# Side-chain replacements in an antibody Fv against a MoaD/ThiS family protein

The target is a MoaD/ThiS family protein from Sphingomonas.

Target sequence: MKVRSYGKLADLLGQERIVHLQAPCTVAELRACLAAECPEAAQPLASRRVLACVGDLVVPDNHVVAPGETVEFLAPVSGG

Starting Fv, with each chain numbered sequentially: VH: QVQLQESGAELVRPGASVKLSCKASGYTITRYQTNWVKQRPGQGLEWIGNIFPAAGLINYNQKFKDKATLTVDKSSNTAYIQLSSPTSEDSAVYYCTRDSSFSDYWGQGTTLTVSA VL: DIQLTQSPALMSASPGEKVTMTCSASSSISDVYWYQQKPRSSPKPWIYLTSNLASGVPARFSGSGSGTSYSLTISSMEAEDAATYYCQQDGEGDTTFGGGTKLELK

This is the structural model for those sequences.
Amino acid sequence: MKVRSYGKLADLLGQERIVHLQAPCTVAELRACLAAECPEAAQPLASRRVLACVGDLVVPDNHVVAPGETVEFLAPVSGG
Amino acid sequence: QVQLQESGAELVRPGASVKLSCKASGYTITRYQTNWVKQRPGQGLEWIGNIFPAAGLINYNQKFKDKATLTVDKSSNTAYIQLSSPTSEDSAVYYCTRDSSFSDYWGQGTTLTVSA
Amino acid sequence: DIQLTQSPALMSASPGEKVTMTCSASSSISDVYWYQQKPRSSPKPWIYLTSNLASGVPARFSGSGSGTSYSLTISSMEAEDAATYYCQQDGEGDTTFGGGTKLELK
């Protein structure tokens, strides 16, 4: 599964990452997998302020990611 | 298919520690954050805290920091809340919720009564 | 610590009436979440990220707002909409609920 990250989250996860989690899965399960692989990204990955997008749509964490879909994580603009 | 099954009603004496359970089915509890919410009779909702086992994170409402302890048992797919030194003010319904950008599934609630 | 104030605490509406209830924050927040609770039942997810309806929520519901002022609107009241509605914010590592608006069928 392909994941793209932006802003400060990309500094922790890389701009693009292949995660070995089989679709279908939820965005919440993807966050959990990423947090386990990269503990230094755990705090931002747990935040509701880090949004997930599929296509050009913001999706909630119970969104089921289809095979072949790319998930993009958007960190909030600095200054929180 | 997603369900959160909470433990049955509890009646405890003041000061007797109590542990309430929340068993998840239809998903892996360690892959989600679990919230705990308190509701006193005829009153609103109060967030106690959450736990995210995959991230190793636990957050508490400051009001409950010395009252509540949140844990998860991966092997039983169950979340727990332990309440220390309960008083009559701890008499309430306790909900567990799954967090997926919002509380999308709620347990049925556990009624805790602390005898006077 | 952010306080959410819901207004009114209690209201009633006849079938077909437009209903609007508010959730005010003590300081600016990013989004609100809404839950519906009926007596002797656990709350249900209703609206997330200010304006998105949870699964199974009727289209007559909508949410809006920004900054410190948010609202839930029912375009045309139905009997099944009688419930208590709670708003929630989640920012800055703690979560706060509003005190609720009880909506009764007139």

All structures and binding outcomes here are computed rather than measured.

## Trial 1

What does light Leu49Ile, in CDR-L2, do to the starting design?

Prediction: It ranks about the same. Leucine and isoleucine both just graze target Val58, so moving the side chain's branch seems to matter little. The starting Fv remains the working design.

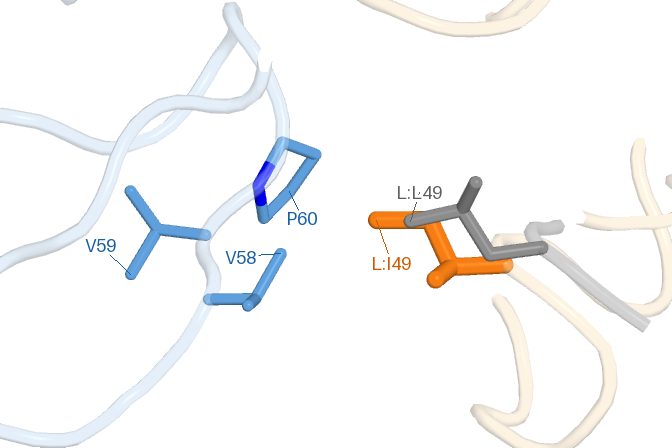
Light Leu49Ile, with the old side chain in gray, the new one in orange, and target Val58, Val59 and Pro60 in blue. Each close-up shows one of several predicted models, with close polar atoms joined by dashes; only those that persist from model to model count as bonds in the text.

## Trial 2

How does heavy Ala55Gly, in CDR-H2, fare?

Prediction: It comes out ahead and joins the working design. Alanine rests against target Ala42, whereas glycine only brushes Ala35 and Ala42. Heavy Phe52 gains contact with target Ala35, while heavy Arg31 loses target Ala32. Removing the methyl may let the loop settle better against this helical surface.

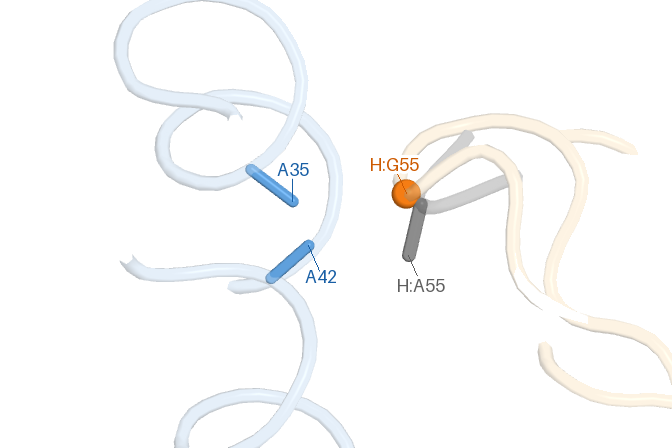
Heavy Ala55Gly beside target Ala35 and Ala42.

## Trial 3

What follows when heavy Phe52Tyr adds a hydroxyl in CDR-H2?

Prediction: Predicted affinity falls sharply. Phenylalanine lies against target Ala32, Ala35 and Ala46. Tyrosine keeps the packing with Ala46 alone and hydrogen-bonds to the Ala32 backbone. Heavy Arg31 regains target Ala32 but loses its salt bridge to Glu29, and heavy Tyr32 and Ser100 lose their packing against target Glu29 and Asn62, respectively. Accommodating a hydroxyl in this nonpolar patch may shift the wider interface.

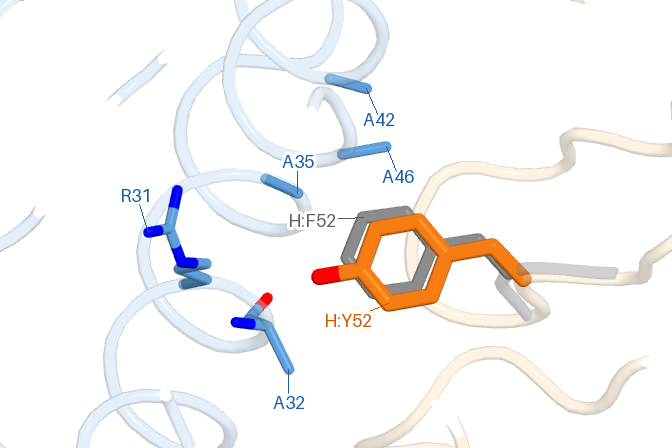
Heavy Phe52Tyr among target Arg31, Ala32, Ala35, Ala42 and Ala46.

## Trial 4

What is the effect of heavy Asp99Ser, in CDR-H3?

Prediction: The variant ranks far worse. Aspartate forms a salt bridge with target Arg48, which neutral serine cannot reproduce. The variant cannot be placed reliably on the target, so the lost charge is a likely cause, inferred from the old contact.

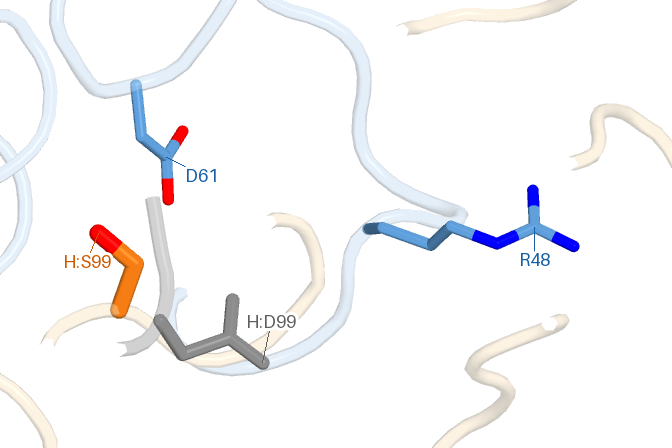
Heavy Asp99Ser near target Arg48 and Asp61.

## Trial 5

How does the working design respond to heavy Ser101Ala, also in CDR-H3?

Prediction: Predicted binding is much weaker. Serine nestles against target Pro60 and Asp61 and hydrogen-bonds to both the backbone and side chain of Asp61, while its own backbone bonds to target Arg48. With alanine, the binding arrangement becomes uncertain, suggesting that the hydroxyl helps anchor the loop.

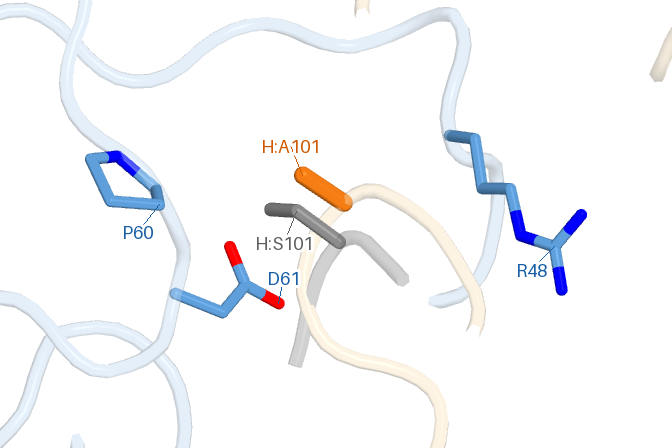
Heavy Ser101Ala with target Arg48, Pro60 and Asp61.

## Trial 6

Where does heavy Arg31Leu, in CDR-H1, rank?

Prediction: It comes out far behind. Arginine both touches target Glu29 and forms a salt bridge with it. Leucine touches Glu29 and Ala32 but offers no charge, and heavy Tyr32 also loses contact with Glu29. A purely nonpolar side chain appears to be a poor neighbour for this acidic spot on the helix.

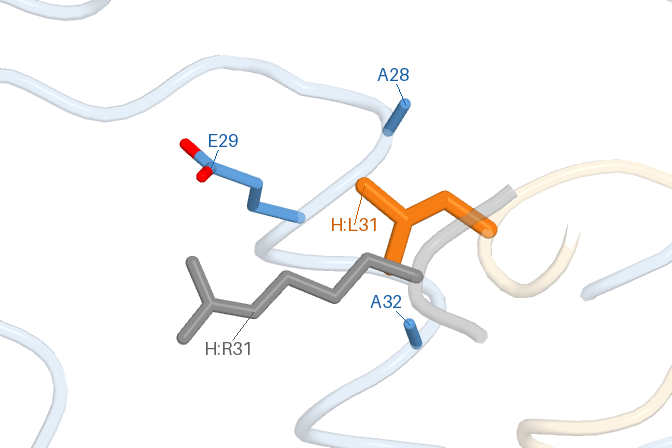
Heavy Arg31Leu alongside target Ala28, Glu29 and Ala32.

## Trial 7

What happens when heavy Asp99Gly removes this CDR-H3 side chain?

Prediction: Predicted affinity decreases steeply. Glycine cannot form the salt bridge to target Arg48, and no dependable model of the complex emerges. Serine and glycine fare alike, which points to the missing carboxylate as the shared cause.

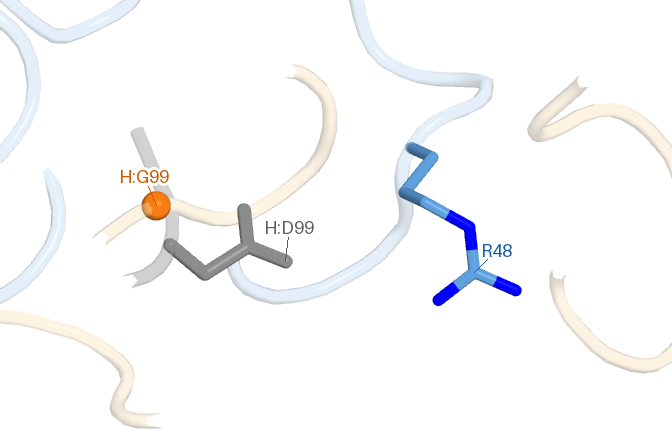
Heavy Asp99Gly next to target Arg48.

## Trial 8

What comes of light Asp90Leu, in CDR-L3?

Prediction: It ranks worse. Leucine preserves aspartate's packing against target Arg48 but not its salt bridge. Arg48 also loses its contact with light Tyr33 and its hydrogen bonds to light Gln88 and the heavy Ser101 backbone. Aspartate may hold the arginine where these partners can reach it.

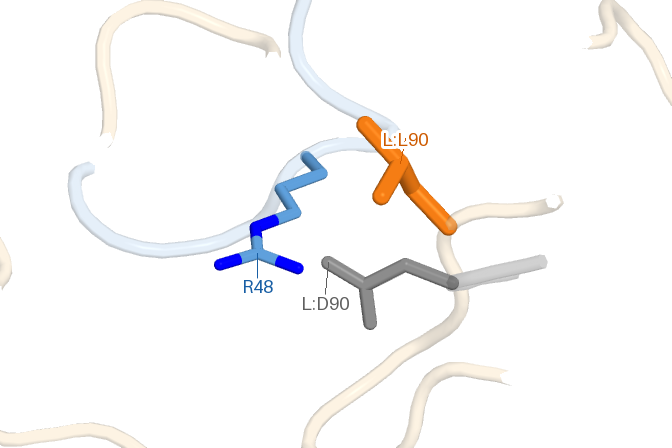
Light Asp90Leu beside target Arg48.

## Trial 9

How does heavy Ala54Glu, in CDR-H2, compare with the working design?

Prediction: Predicted binding is far weaker. Both residues sit against target Ala32, so the contacts do not explain the result. One possibility is that a larger, charged group is costly to shield from water beside this alanine-rich helix.

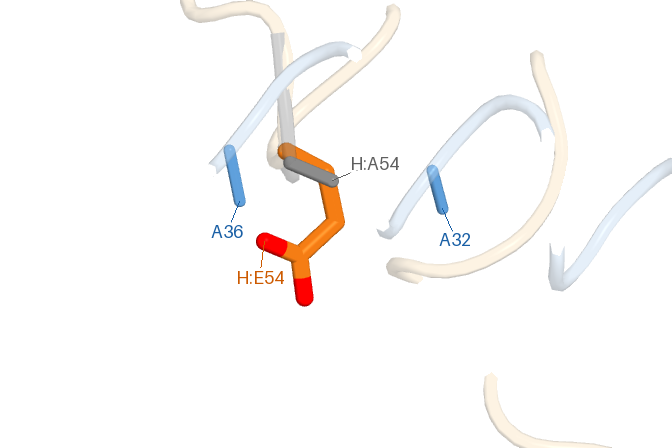
Heavy Ala54Glu near target Ala32 and Ala36.

## Trial 10

What does light Gln88Trp do in CDR-L3?

Prediction: Predicted affinity is essentially unchanged, and glutamine stays. Tryptophan exchanges a hydrogen bond to target Arg48 for packing against it. Light Glu92 gains a salt bridge with target Arg49, while Arg48 loses its contact with light Tyr33 and its bond to the heavy Ser101 backbone. The gains and losses may roughly cancel.

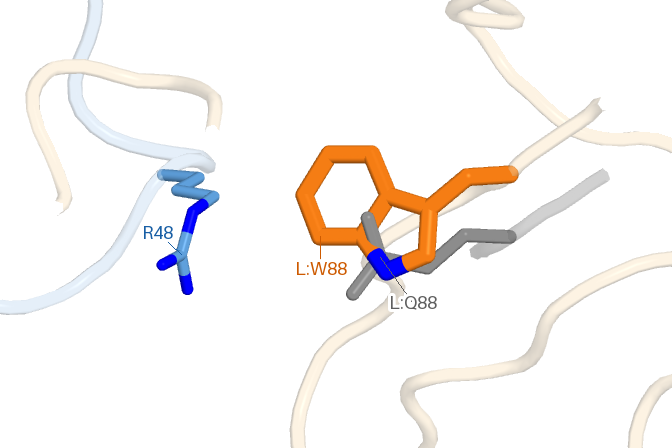
Light Gln88Trp with target Arg48.

## Trial 11

What results when heavy Leu57Phe puts another ring in CDR-H2?

Prediction: The replacement comes out behind. Phenylalanine keeps leucine's contacts with target Ala42 and Gln43 and also reaches Ala46, but heavy Phe52 loses target Ala35. The new ring may crowd its neighbour, costing more than the extra contact returns.

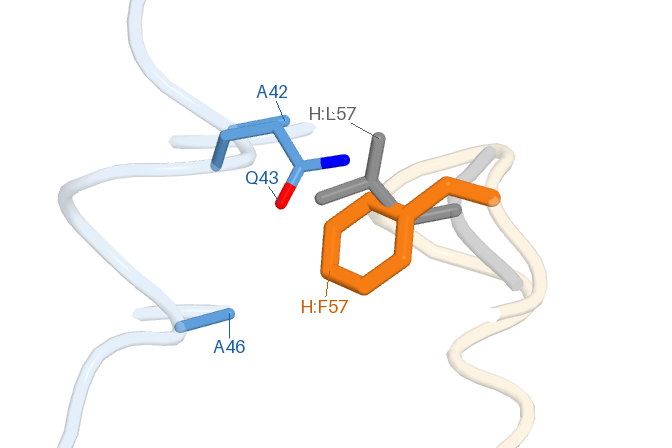
Heavy Leu57Phe alongside target Ala42, Gln43 and Ala46.

## Trial 12

How does light Asp90Glu, a longer acid in CDR-L3, fare?

Prediction: Predicted affinity decreases. Glutamate retains both the packing and the salt bridge with target Arg48, leaving no lost contact to blame. Taken with the leucine result, this suggests that the site prefers a negative charge at aspartate's shorter reach.

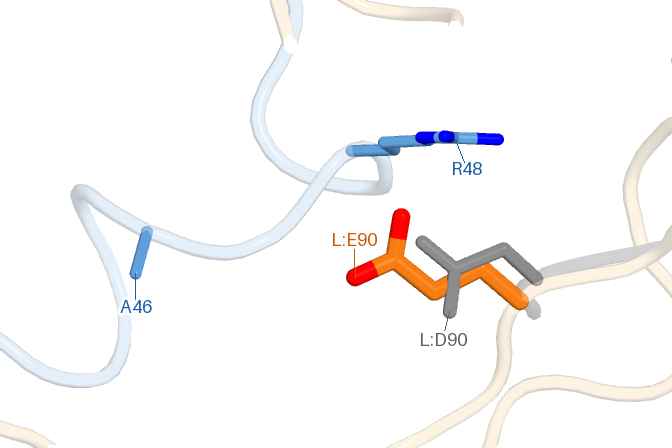
Light Asp90Glu near target Ala46 and Arg48.

## Trial 13

What is the outcome of heavy Gly55Arg, in CDR-H2?

Prediction: It ranks much worse. Glycine only skims target Ala35 and Ala42, and with arginine the Fv's position on the target is uncertain. Since glycine also outranks alanine, the position probably has little room for a side chain, especially a long, charged one.

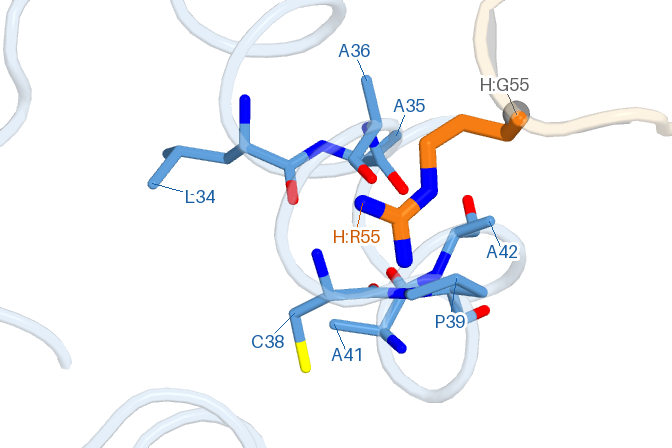
Heavy Gly55Arg, laid onto the earlier design's pose, with target Leu34, Ala35, Ala36, Cys38, Pro39, Ala41 and Ala42.

## Trial 14

What changes with heavy Asp104Thr, in CDR-H3?

Prediction: Predicted affinity falls a long way. Aspartate hydrogen-bonds to target Asn62, while the threonine variant yields no trustworthy arrangement from which to read contacts. A neutral, branched side chain may fail to reproduce that bond or may alter the loop's shape.

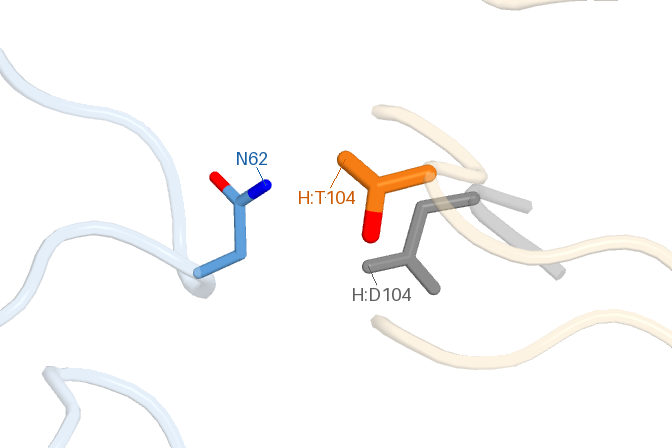
Heavy Asp104Thr beside target Asn62.

## Trial 15

How does light Tyr48Trp, a framework replacement, rank?

Prediction: Predicted binding is stronger, and the replacement is kept. Tyrosine contacts target Pro60, whereas tryptophan spreads across Val58, Val59 and Pro60. The backbones of heavy Ser100 and Ser101 lose their hydrogen bonds to target Asp61 and Arg48, respectively. Broader coverage of this hydrophobic loop apparently outweighs those losses.

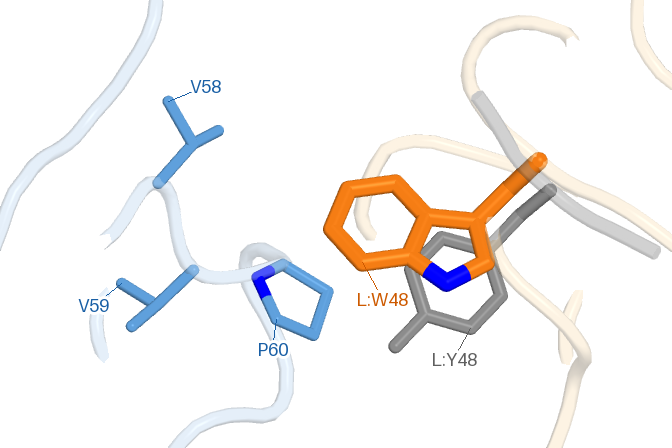
Light Tyr48Trp with target Val58, Val59 and Pro60.

## The final design and what the target wants

The best design overall is heavy Ala55Gly + light Tyr48Trp, which ranks far better than the start and has a confidently predicted interface.

Final sequence: VH: QVQLQESGAELVRPGASVKLSCKASGYTITRYQTNWVKQRPGQGLEWIGNIFPAGGLINYNQKFKDKATLTVDKSSNTAYIQLSSPTSEDSAVYYCTRDSSFSDYWGQGTTLTVSA VL: DIQLTQSPALMSASPGEKVTMTCSASSSISDVYWYQQKPRSSPKPWIWLTSNLASGVPARFSGSGSGTSYSLTISSMEAEDAATYYCQQDGEGDTTFGGGTKLELK

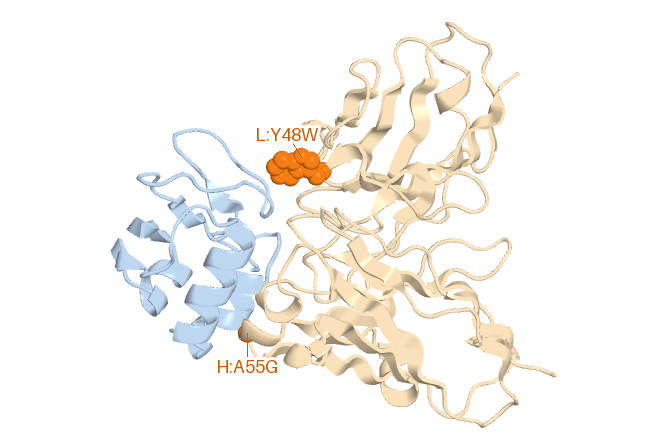
The whole final complex, with the target in pale blue, the binder in pale orange and the side chains that differ from the start as orange spheres.

Around the target's polar loop residues, the predictions favor short, well-placed partners. Aspartates at heavy 99 and light 90 pair with target Arg48, heavy Ser101 bonds to target Asp61, and heavy Asp104 bonds to target Asn62. Over the hydrophobic stretch from target Val58 to Pro60, they favor tryptophan's broad ring at light 48.

Against the alanine-rich helices, they favor a compact, nonpolar CDR-H2 face made of heavy Phe52, Ala54, Gly55 and Leu57. Near target Glu29, arginine is preferred to leucine at heavy 31, although its salt bridge is absent from the final model.

Light 49 tolerates isoleucine and light 88 tolerates tryptophan, with no clear predicted gain. The predictions argue against adding bulk, charge or a hydroxyl to the CDR-H2 face, removing the polar anchors of CDR-H3, and neutralizing or lengthening light Asp90.